The starting design is a 63-residue minibinder modelled against N-acetylneuraminate lyase from Streptococcus pneumoniae. All complexes described here are computer models, and the binding outcomes drawn from them are predictions, not measurements.

Target sequence: MTPSLYTEMLKNPRVIGVKNSSMPVQDIQTFVSLGGEDHIVFNGPDEQFLGGRLMGARAGIGGTYGAMPELFLKLNQLIADKDLETARELQYAINAIIGKLTSVHGNMYGVIKEVLKINEGLTIGSVRSPLTPVTEEDRPVVEEAAALIRETKERFL

Starting binder: GDDSDFHLAVPDDDDEDFDFDDFLLADAPDPEVEVLDGDRRIRFRLVPLDPDSEEVRELLRDR

In silico complex, binder last:
Amino acid sequence: MTPSLYTEMLKNPRVIGVKNSSMPVQDIQTFVSLGGEDHIVFNGPDEQFLGGRLMGARAGIGGTYGAMPELFLKLNQLIADKDLETARELQYAINAIIGKLTSVHGNMYGVIKEVLKINEGLTIGSVRSPLTPVTEEDRPVVEEAAALIRETKERFL
Amino acid sequence: GDDSDFHLAVPDDDDEDFDFDDFLLADAPDPEVEVLDGDRRIRFRLVPLDPDSEEVRELLRDR
């Protein structure tokens, strides 16, 4: 059983906490209660970062943070400032971006790198081999995601 | 495969000093996670919370 296994794992001092990737946000509360203040719960689902933070996660591990780190940092700031109306609006805008990024046929992390190239001028540098190119099917999504990220930054940053 | 919804966070370095009052935001493109805390990288492994995992069995032995 997961709660009893987690309690046993916490007896090992190397274990600092747990990443919760499940969508029932109450699972975060369960792990927070089991681990107390000496352990940390990481929110996994980027789409409910606000919910996870309010339920007690004090950190996040997310697959889409790399595309828009400034937006997630702003979201965390708004939560810390207790501006929950703006935080909800930003979470909804982030979720629209996530929806585009997760709709791709190809590798989402390759799409994110191409988005960063468009928005930030980032070069993937001196990699030993080029990353697999973004597919033609996914190219319109890359451009739309990049644009939506820029628009969202204008709205909230 | 690894289809667990829950992963233990285990630091790579036993001497890592975590301030749990700070917010930690980490990118997760692979099984090892680097946590960017200001200019500091904090590395840790994500271990499936699964009794059949070899790493879980090792951690249980060392508790």

The binder lays its first strand along target Ile16 to Lys19 and its second along target Gly60 to Gly62, pairing backbone to backbone. Between them runs an acidic loop carrying binder Phe18, Phe20 and Phe23. Binder Phe6, Leu8, Leu49 and the closing helix cover the target's N-terminal helix.

## Round 1: positions 25 and 46

Together, p.Leu25Tyr and p.Leu46Lys come out about level with the start in the prediction. Binder residue 25 leaves target Tyr65 and Leu73 for Phe42 and Ile61, while binder Asp21 and Asp22 gain salt bridges. Binder Lys46 replaces a nonpolar contact with a positive charge near target Lys19, so gains and losses may cancel. The start remains the working design.

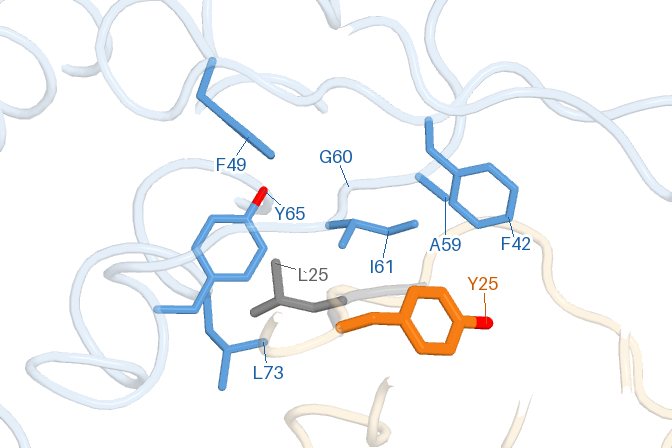
p.Leu25Tyr near target Phe42, Ile61, Tyr65 and Leu73, with the old side chain gray, the new one orange and target residues blue. These views use one predicted model apiece and draw its polar contacts as dashes; some don't hold up in repeat predictions, and the text doesn't count them.

## Round 2: positions 11 and 49

The pair p.Pro11Leu and p.Leu49Met is computed to be favorable and is carried forward. Binder Leu11 keeps proline's contact with target Ile16 and adds packing and backbone hydrogen bonds with Arg14. Unlike proline, leucine has a backbone NH to donate, which plausibly extends the strand pairing. Binder Met49 meets the same target residues as leucine did, though its share of the gain is unresolved.

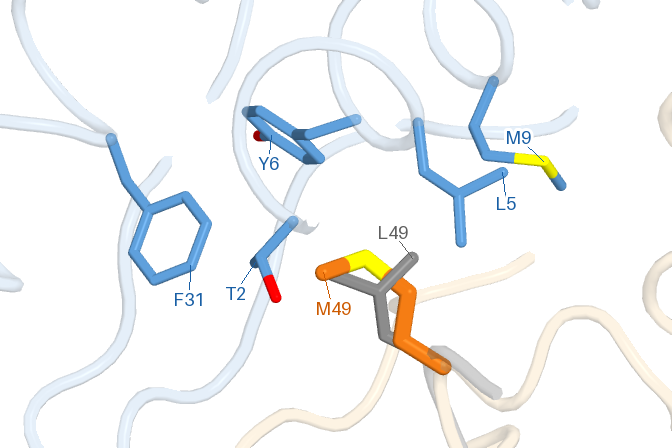
p.Leu49Met among target Thr2, Leu5, Tyr6 and Phe31.

## Round 3: positions 5, 7 and 23

With p.Asp5Ala, p.His7Trp and p.Phe23Gln, the binder comes out far ahead in the prediction, and all three join the working design. Binder Ala5 adds a backbone hydrogen bond with target Ser22, and Trp7 retains histidine's backbone pairing with target Lys19. Binder Gln23 gives up the ring's contacts around target Phe49 and Arg53 and pairs with the Gly60 backbone.

The second strand now sits one residue along from its starting register: binder Leu24 fills the pocket at target Tyr65 and Leu73, and binder Leu25 pairs with target Gly60 and Gly62. This arrangement may underlie the gain, but no change is tested alone.

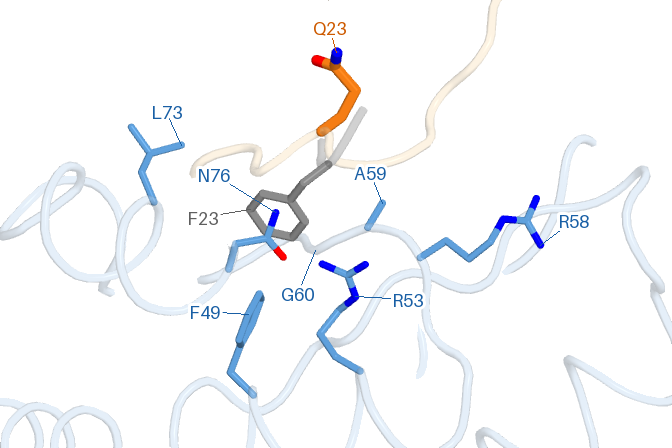
p.Phe23Gln near target Phe49, Arg53, Gly60 and Asn76.

## Round 4: positions 4, 16 and 20

Combining p.Ser4Ala, p.Glu16Asp and p.Phe20Leu is computed to be strongly unfavorable. Binder positions 4 and 16 have little or no contact either way. Binder Phe20 spans target Ile16, Ile40 and Phe42, whereas leucine reaches only Ile40, and binder Asp22 loses its salt bridge to target Arg53. Poorer coverage of this nonpolar patch is the likeliest cause.

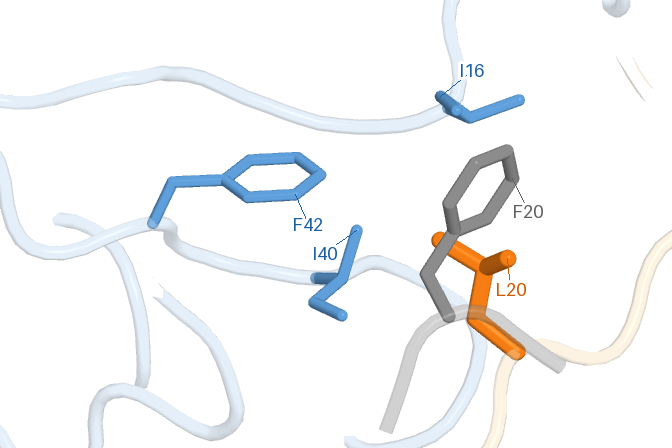
p.Phe20Leu beside target Ile16, Ile40 and Phe42.

## Round 5: positions 20, 50 and 63

The set p.Phe20Leu, p.Asp50Glu and p.Arg63Gln comes out far behind in the prediction. Binder Leu20 again holds only target Ile40, and binder residue 50 stays clear of the target. Neutral Gln63 cannot keep the binder's salt bridge to target Glu8. Binder Phe18 moves onto target Ile16, apparently without making up for the missing ring.

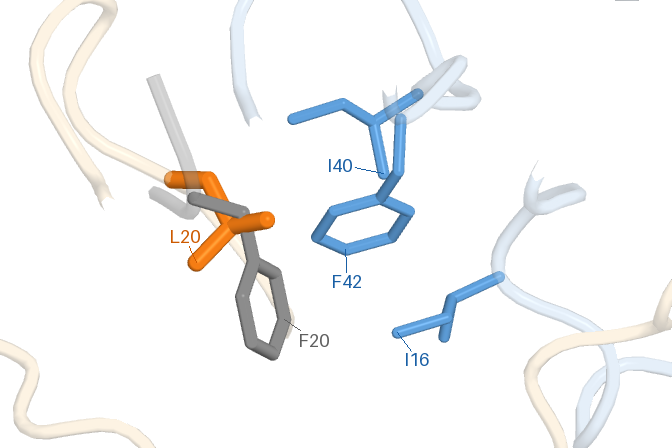
p.Phe20Leu with target Ile16, Ile40 and Phe42.

## Round 6: positions 29, 49 and 63

A large computed loss follows p.Pro29Gly, p.Met49Gln and p.Arg63His. Binder Gly29 trades proline's packing against target Tyr109 for a backbone hydrogen bond. Binder Gln49 bonds to the target's Thr2 backbone but lets go of Tyr6 and Phe31, suggesting that an amide suits this aromatic surface poorly. Binder His63 lacks the salt bridge to target Glu8.

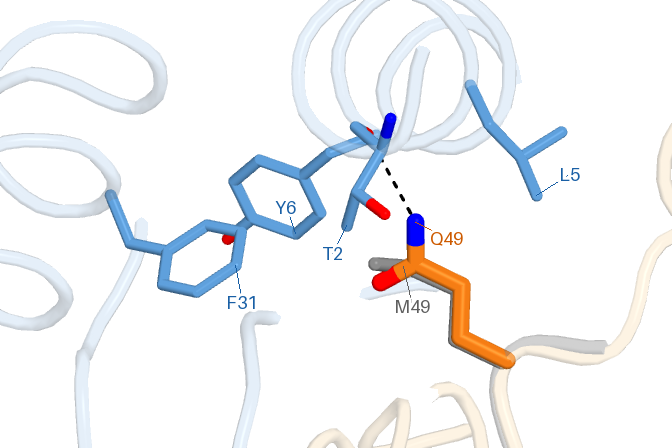
p.Met49Gln near target Thr2, Leu5, Tyr6 and Phe31.

## Round 7: positions 12 and 24

The conservative changes p.Asp12Glu and p.Leu24Ile are computed to be unfavorable. Binder residue 12 only grazes target Arg14 in either form. Binder Ile24 stays in the pocket of target Phe49, Tyr65, Phe72 and Leu73, exchanging Asn76 for Pro69. Branching nearer the backbone may fit less well, though the contacts differ little.

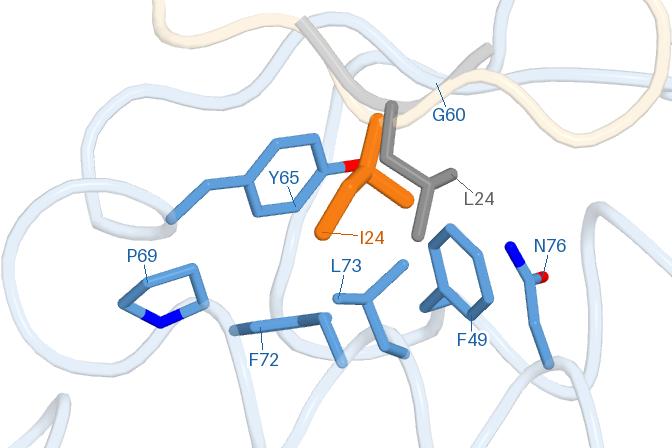
p.Leu24Ile among target Phe49, Tyr65, Pro69, Phe72, Leu73 and Asn76.

## Round 8: positions 23 and 59

Introducing p.Gln23Phe and p.Leu59Phe puts the binder far behind in the prediction. Binder Phe23 regains contact with target Phe49 and Arg53 but loses the backbone bond to Gly60, and binder Asp21 parts from target Arg58. Binder Phe59 adds packing yet drops a backbone hydrogen bond to target Asn12. The added aromatic surface seems not to repay the lost polar links.

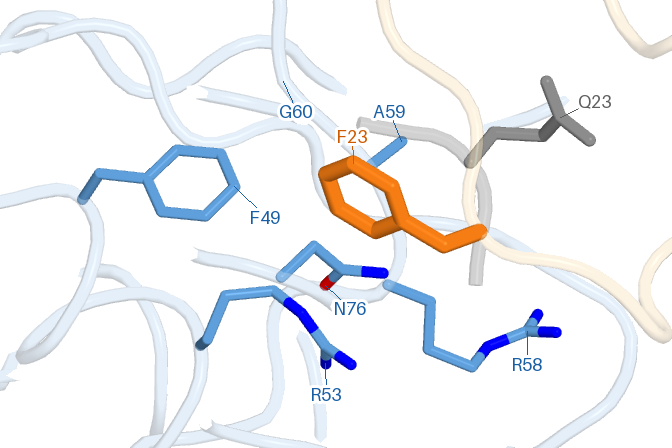
p.Gln23Phe near target Phe49, Arg53, Gly60 and Asn76, with the old binder laid onto the new pose.

## Round 9: positions 22, 25 and 28

Taken together, p.Asp22Ala, p.Leu25Asn and p.Ala28Pro are computed to be highly unfavorable. Binder Ala22 has no charge to offer target Arg53. Binder Asn25 keeps the strand pairing but loses leucine's contact with target Ile61, and with Pro28 present, binder Pro29 leaves target Tyr109. The surviving backbone bonds appear insufficient without these side-chain contacts.

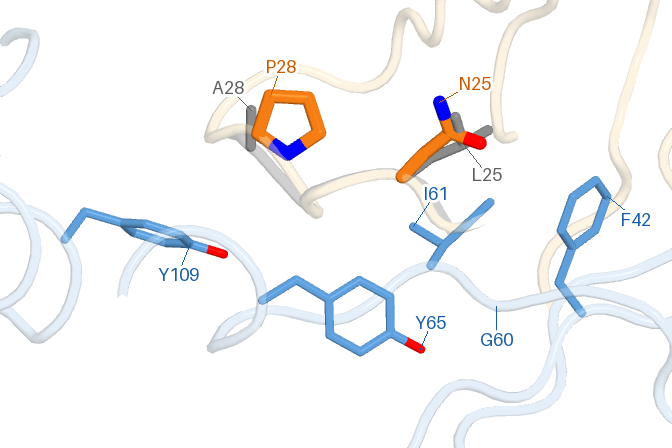
p.Leu25Asn and p.Ala28Pro with target Phe42, Gly60, Ile61 and Tyr109.

## Round 10: positions 6, 20 and 63

The variant with p.Phe6Leu, p.Phe20Leu and p.Arg63Tyr comes out well behind in the prediction. Binder Leu6 picks up target Val18 but no longer reaches Ser22 or Asp27. Binder Leu20 merely brushes its patch, and Tyr63 loses the charge pairing with target Glu8. With several anchors altered, the cost cannot be apportioned.

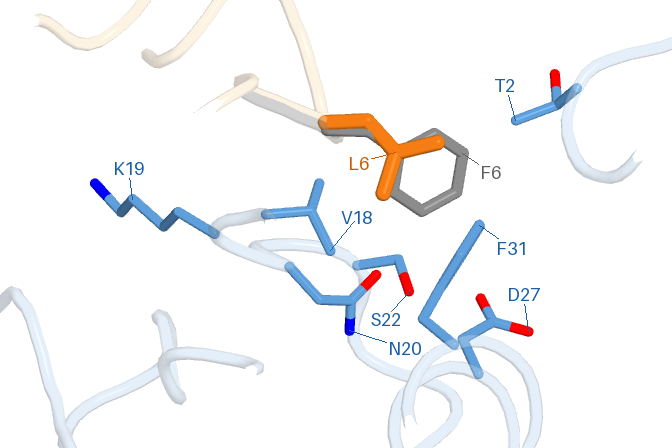
p.Phe6Leu among target Thr2, Val18, Asn20, Ser22, Asp27 and Phe31.

## Round 11: positions 24 and 62

Pairing p.Leu24Met with p.Asp62Leu is computed to be very unfavorable. Binder residue 62 stays at the margin, near target Asn12. Binder Met24 leaves the pocket and bonds to the backbone of target Arg58 and Gly60, while binder Leu25 turns toward target Phe49 and Tyr65. The strand appears to slip, which would explain why binder Asp21 and Asp22 lose their salt bridges.

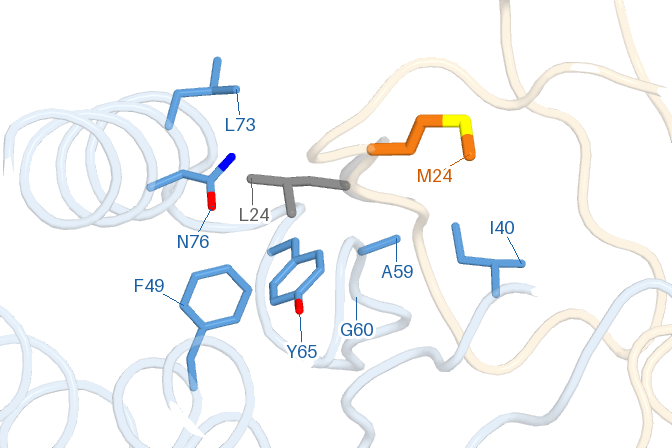
p.Leu24Met near target Phe49, Gly60, Tyr65 and Leu73.

## Round 12: positions 5, 11 and 44

In the prediction, p.Ala5Asn, p.Leu11Ala and p.Phe44Trp come out behind. Binder Asn5 preserves alanine's contacts. Binder Ala11 keeps its backbone bonds but is too short to lie against target Arg14 and Ile16, while the bulkier Trp44 retains target Ile16 and loses Phe42 and Ile61. Thinner nonpolar packing probably accounts for the decline.

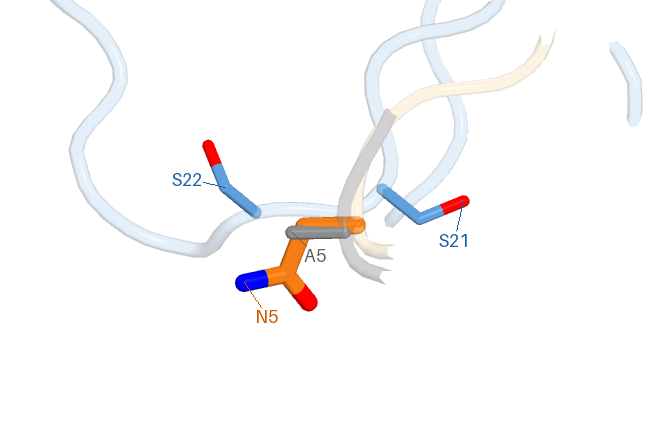
p.Ala5Asn beside target Ser21 and Ser22.

## Round 13: positions 10 and 49

Making p.Val10Phe and p.Met49Gln leaves the binder far behind in the prediction. Previously binder Val10 rested against target Arg14, and Met49 against target Thr2, Leu5, Tyr6 and Phe31. The variant cannot be placed reliably, so there are no new contacts to explain the loss.

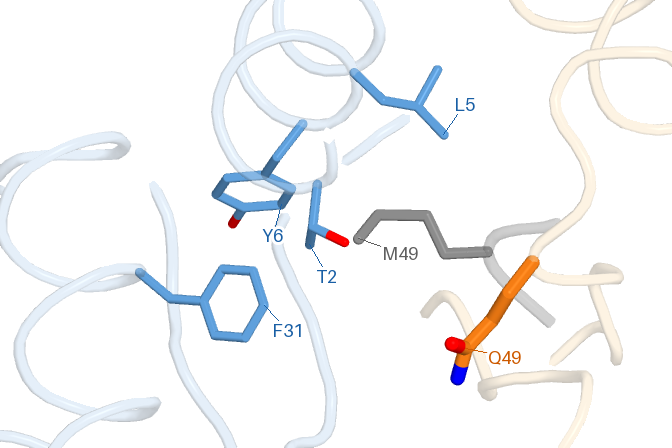
p.Met49Gln near target Thr2, Leu5, Tyr6 and Phe31, with the variant laid onto the earlier design's pose.

## Round 14: positions 10 and 12

The changes p.Val10Thr and p.Asp12Asn are computed to be sharply unfavorable, again with an uncertain binding position. Threonine makes binder residue 10 more polar, and asparagine removes a binder charge near target Arg14. Either might matter, but the model cannot show how.

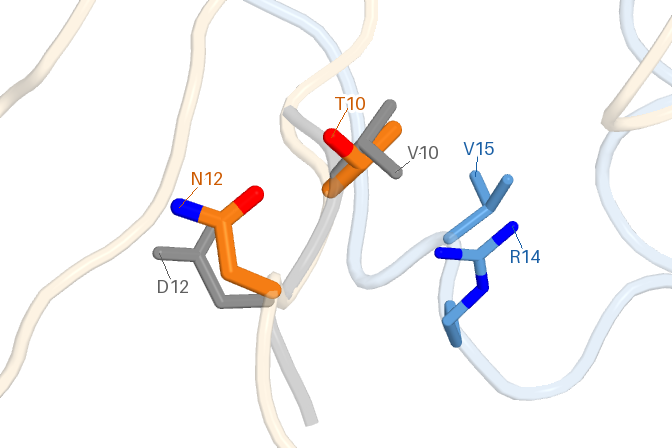
p.Val10Thr and p.Asp12Asn near target Arg14 and Val15.

## Round 15: positions 20, 27 and 45

With p.Phe20Tyr, p.Asp27Trp and p.Arg45Phe, the design comes out far behind in the prediction, and its pose moves. Binder Tyr20 hardly engages the nonpolar patch, perhaps because its hydroxyl fits poorly there. Binder Trp27 reaches target Gly63, Gly66 and Tyr109 but gives up aspartate's salt bridge to Lys19 and backbone bond to Gly62. Binder Phe45 only skims target Arg14.

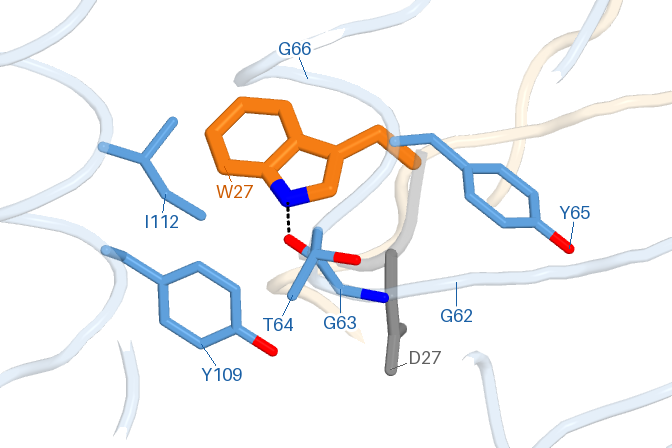
p.Asp27Trp near target Gly62, Gly63, Gly66 and Tyr109.

## Round 16: positions 10, 25 and 28

The combination of p.Val10Phe, p.Leu25Phe and p.Ala28Ile is computed to be markedly unfavorable. Binder Phe10 adds target Val15, Phe25 adds target Phe42, and Ile28 remains peripheral. Binder Leu11 loses its packing against target Arg14, hinting at crowding, but the contacts do not account for so large a drop.

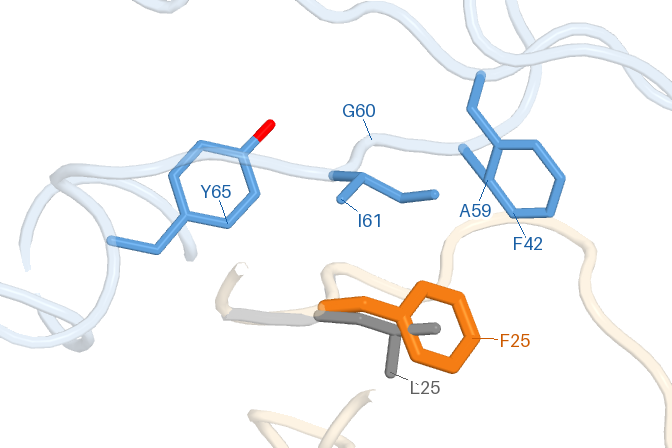
p.Leu25Phe beside target Phe42, Gly60 and Ile61.

## Round 17: positions 12, 24 and 63

Here p.Asp12Glu, p.Leu24Ile and p.Arg63Ser come out behind in the prediction. Binder Glu12 stays marginal, Ile24 misses target Phe72, and Ser63 forfeits the salt bridge to target Glu8. The setback resembles round 7, which lacked only the serine, suggesting that this bridge is not the main cause of the larger losses in rounds 5, 6 and 10.

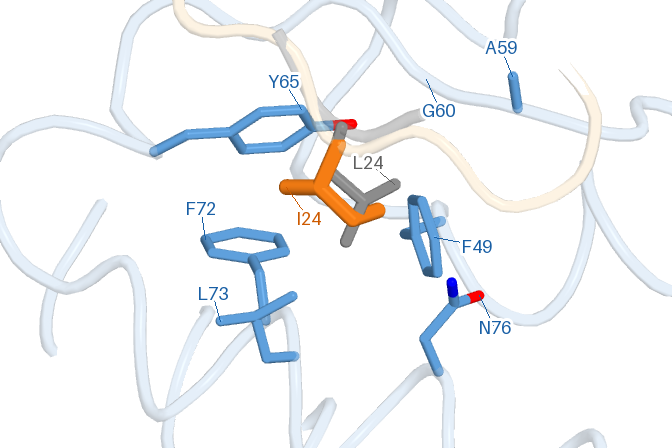
p.Leu24Ile among target Phe49, Tyr65, Phe72, Leu73 and Asn76.

## Round 18: positions 21 and 24

Jointly, p.Asp21Trp and p.Leu24Val are computed to be strongly unfavorable. Binder Trp21 abandons the salt bridge to target Arg58 for Ile40 and Phe42, seemingly displacing binder Phe20 from target Ile16 and Phe42. The shorter binder Val24 no longer reaches target Tyr65, Phe72 or Leu73.

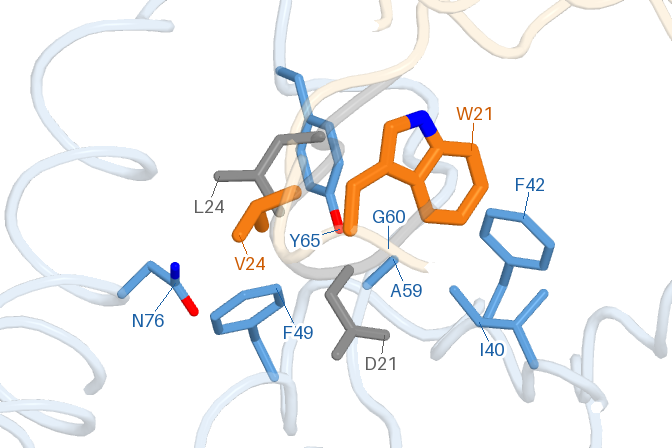
p.Leu24Val and p.Asp21Trp with target Ile40, Phe42, Phe49 and Tyr65.

## Round 19: positions 10 and 62

The pair p.Val10Leu and p.Asp62Ser comes out far behind in the prediction. Binder Ser62 gains a hydrogen bond to target Asn12. Binder Leu10 moves from target Arg14 to Val15, and binder Leu11 and Asp14 also lose their packing against that arginine. Valine's compact, nonpolar, strand-favoring side chain may be what holds this stretch in place.

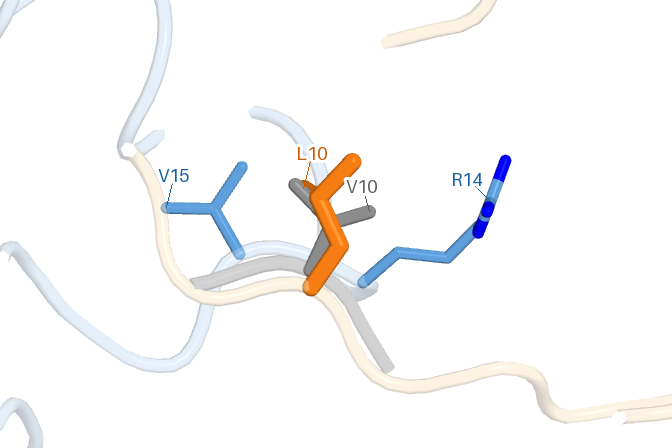
p.Val10Leu beside target Arg14 and Val15.

## What the predictions favor

The best design is the one from round 3, carrying p.Asp5Ala, p.His7Trp, p.Pro11Leu, p.Phe23Gln and p.Leu49Met. It comes out far ahead of the start in the prediction, with a confidently modelled interface.

Final binder: GDDSAFWLAVLDDDDEDFDFDDQLLADAPDPEVEVLDGDRRIRFRLVPMDPDSEEVRELLRDR

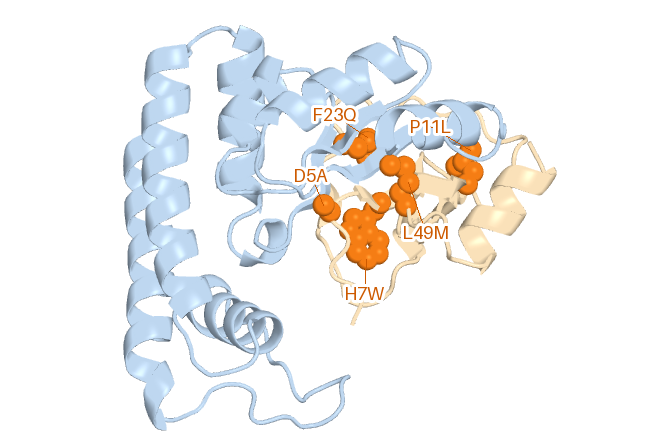
The whole final complex, with the target pale blue, the binder pale orange and side chains that differ from the start as orange spheres.

The predictions favor backbone pairing along both target segments, Arg14 to Ser22 and Gly60 to Gly62, supported by closely fitted nonpolar side chains. Since changes always came in groups, each preference is an inference. The best supported are binder Phe20 over target Ile16, Ile40 and Phe42, binder Leu24 in the pocket of target Phe49, Tyr65, Phe72 and Leu73, and binder Val10 beside target Arg14. Every variant replacing one of these falls behind, even with a similar residue.

Elsewhere the models favor nonpolar side chains at binder positions 6, 11, 25, 44 and 49, and glutamine at 23 for the arrangement that seats Leu24. Binder Asp21, Asp22 and Asp27 answer target Arg58, Arg53 and Lys19, while binder Arg63 seems less important. The changes to avoid are those that shrink the nonpolar anchors or make them polar, swap the paired aspartates for bulky rings, or push the second strand out of register.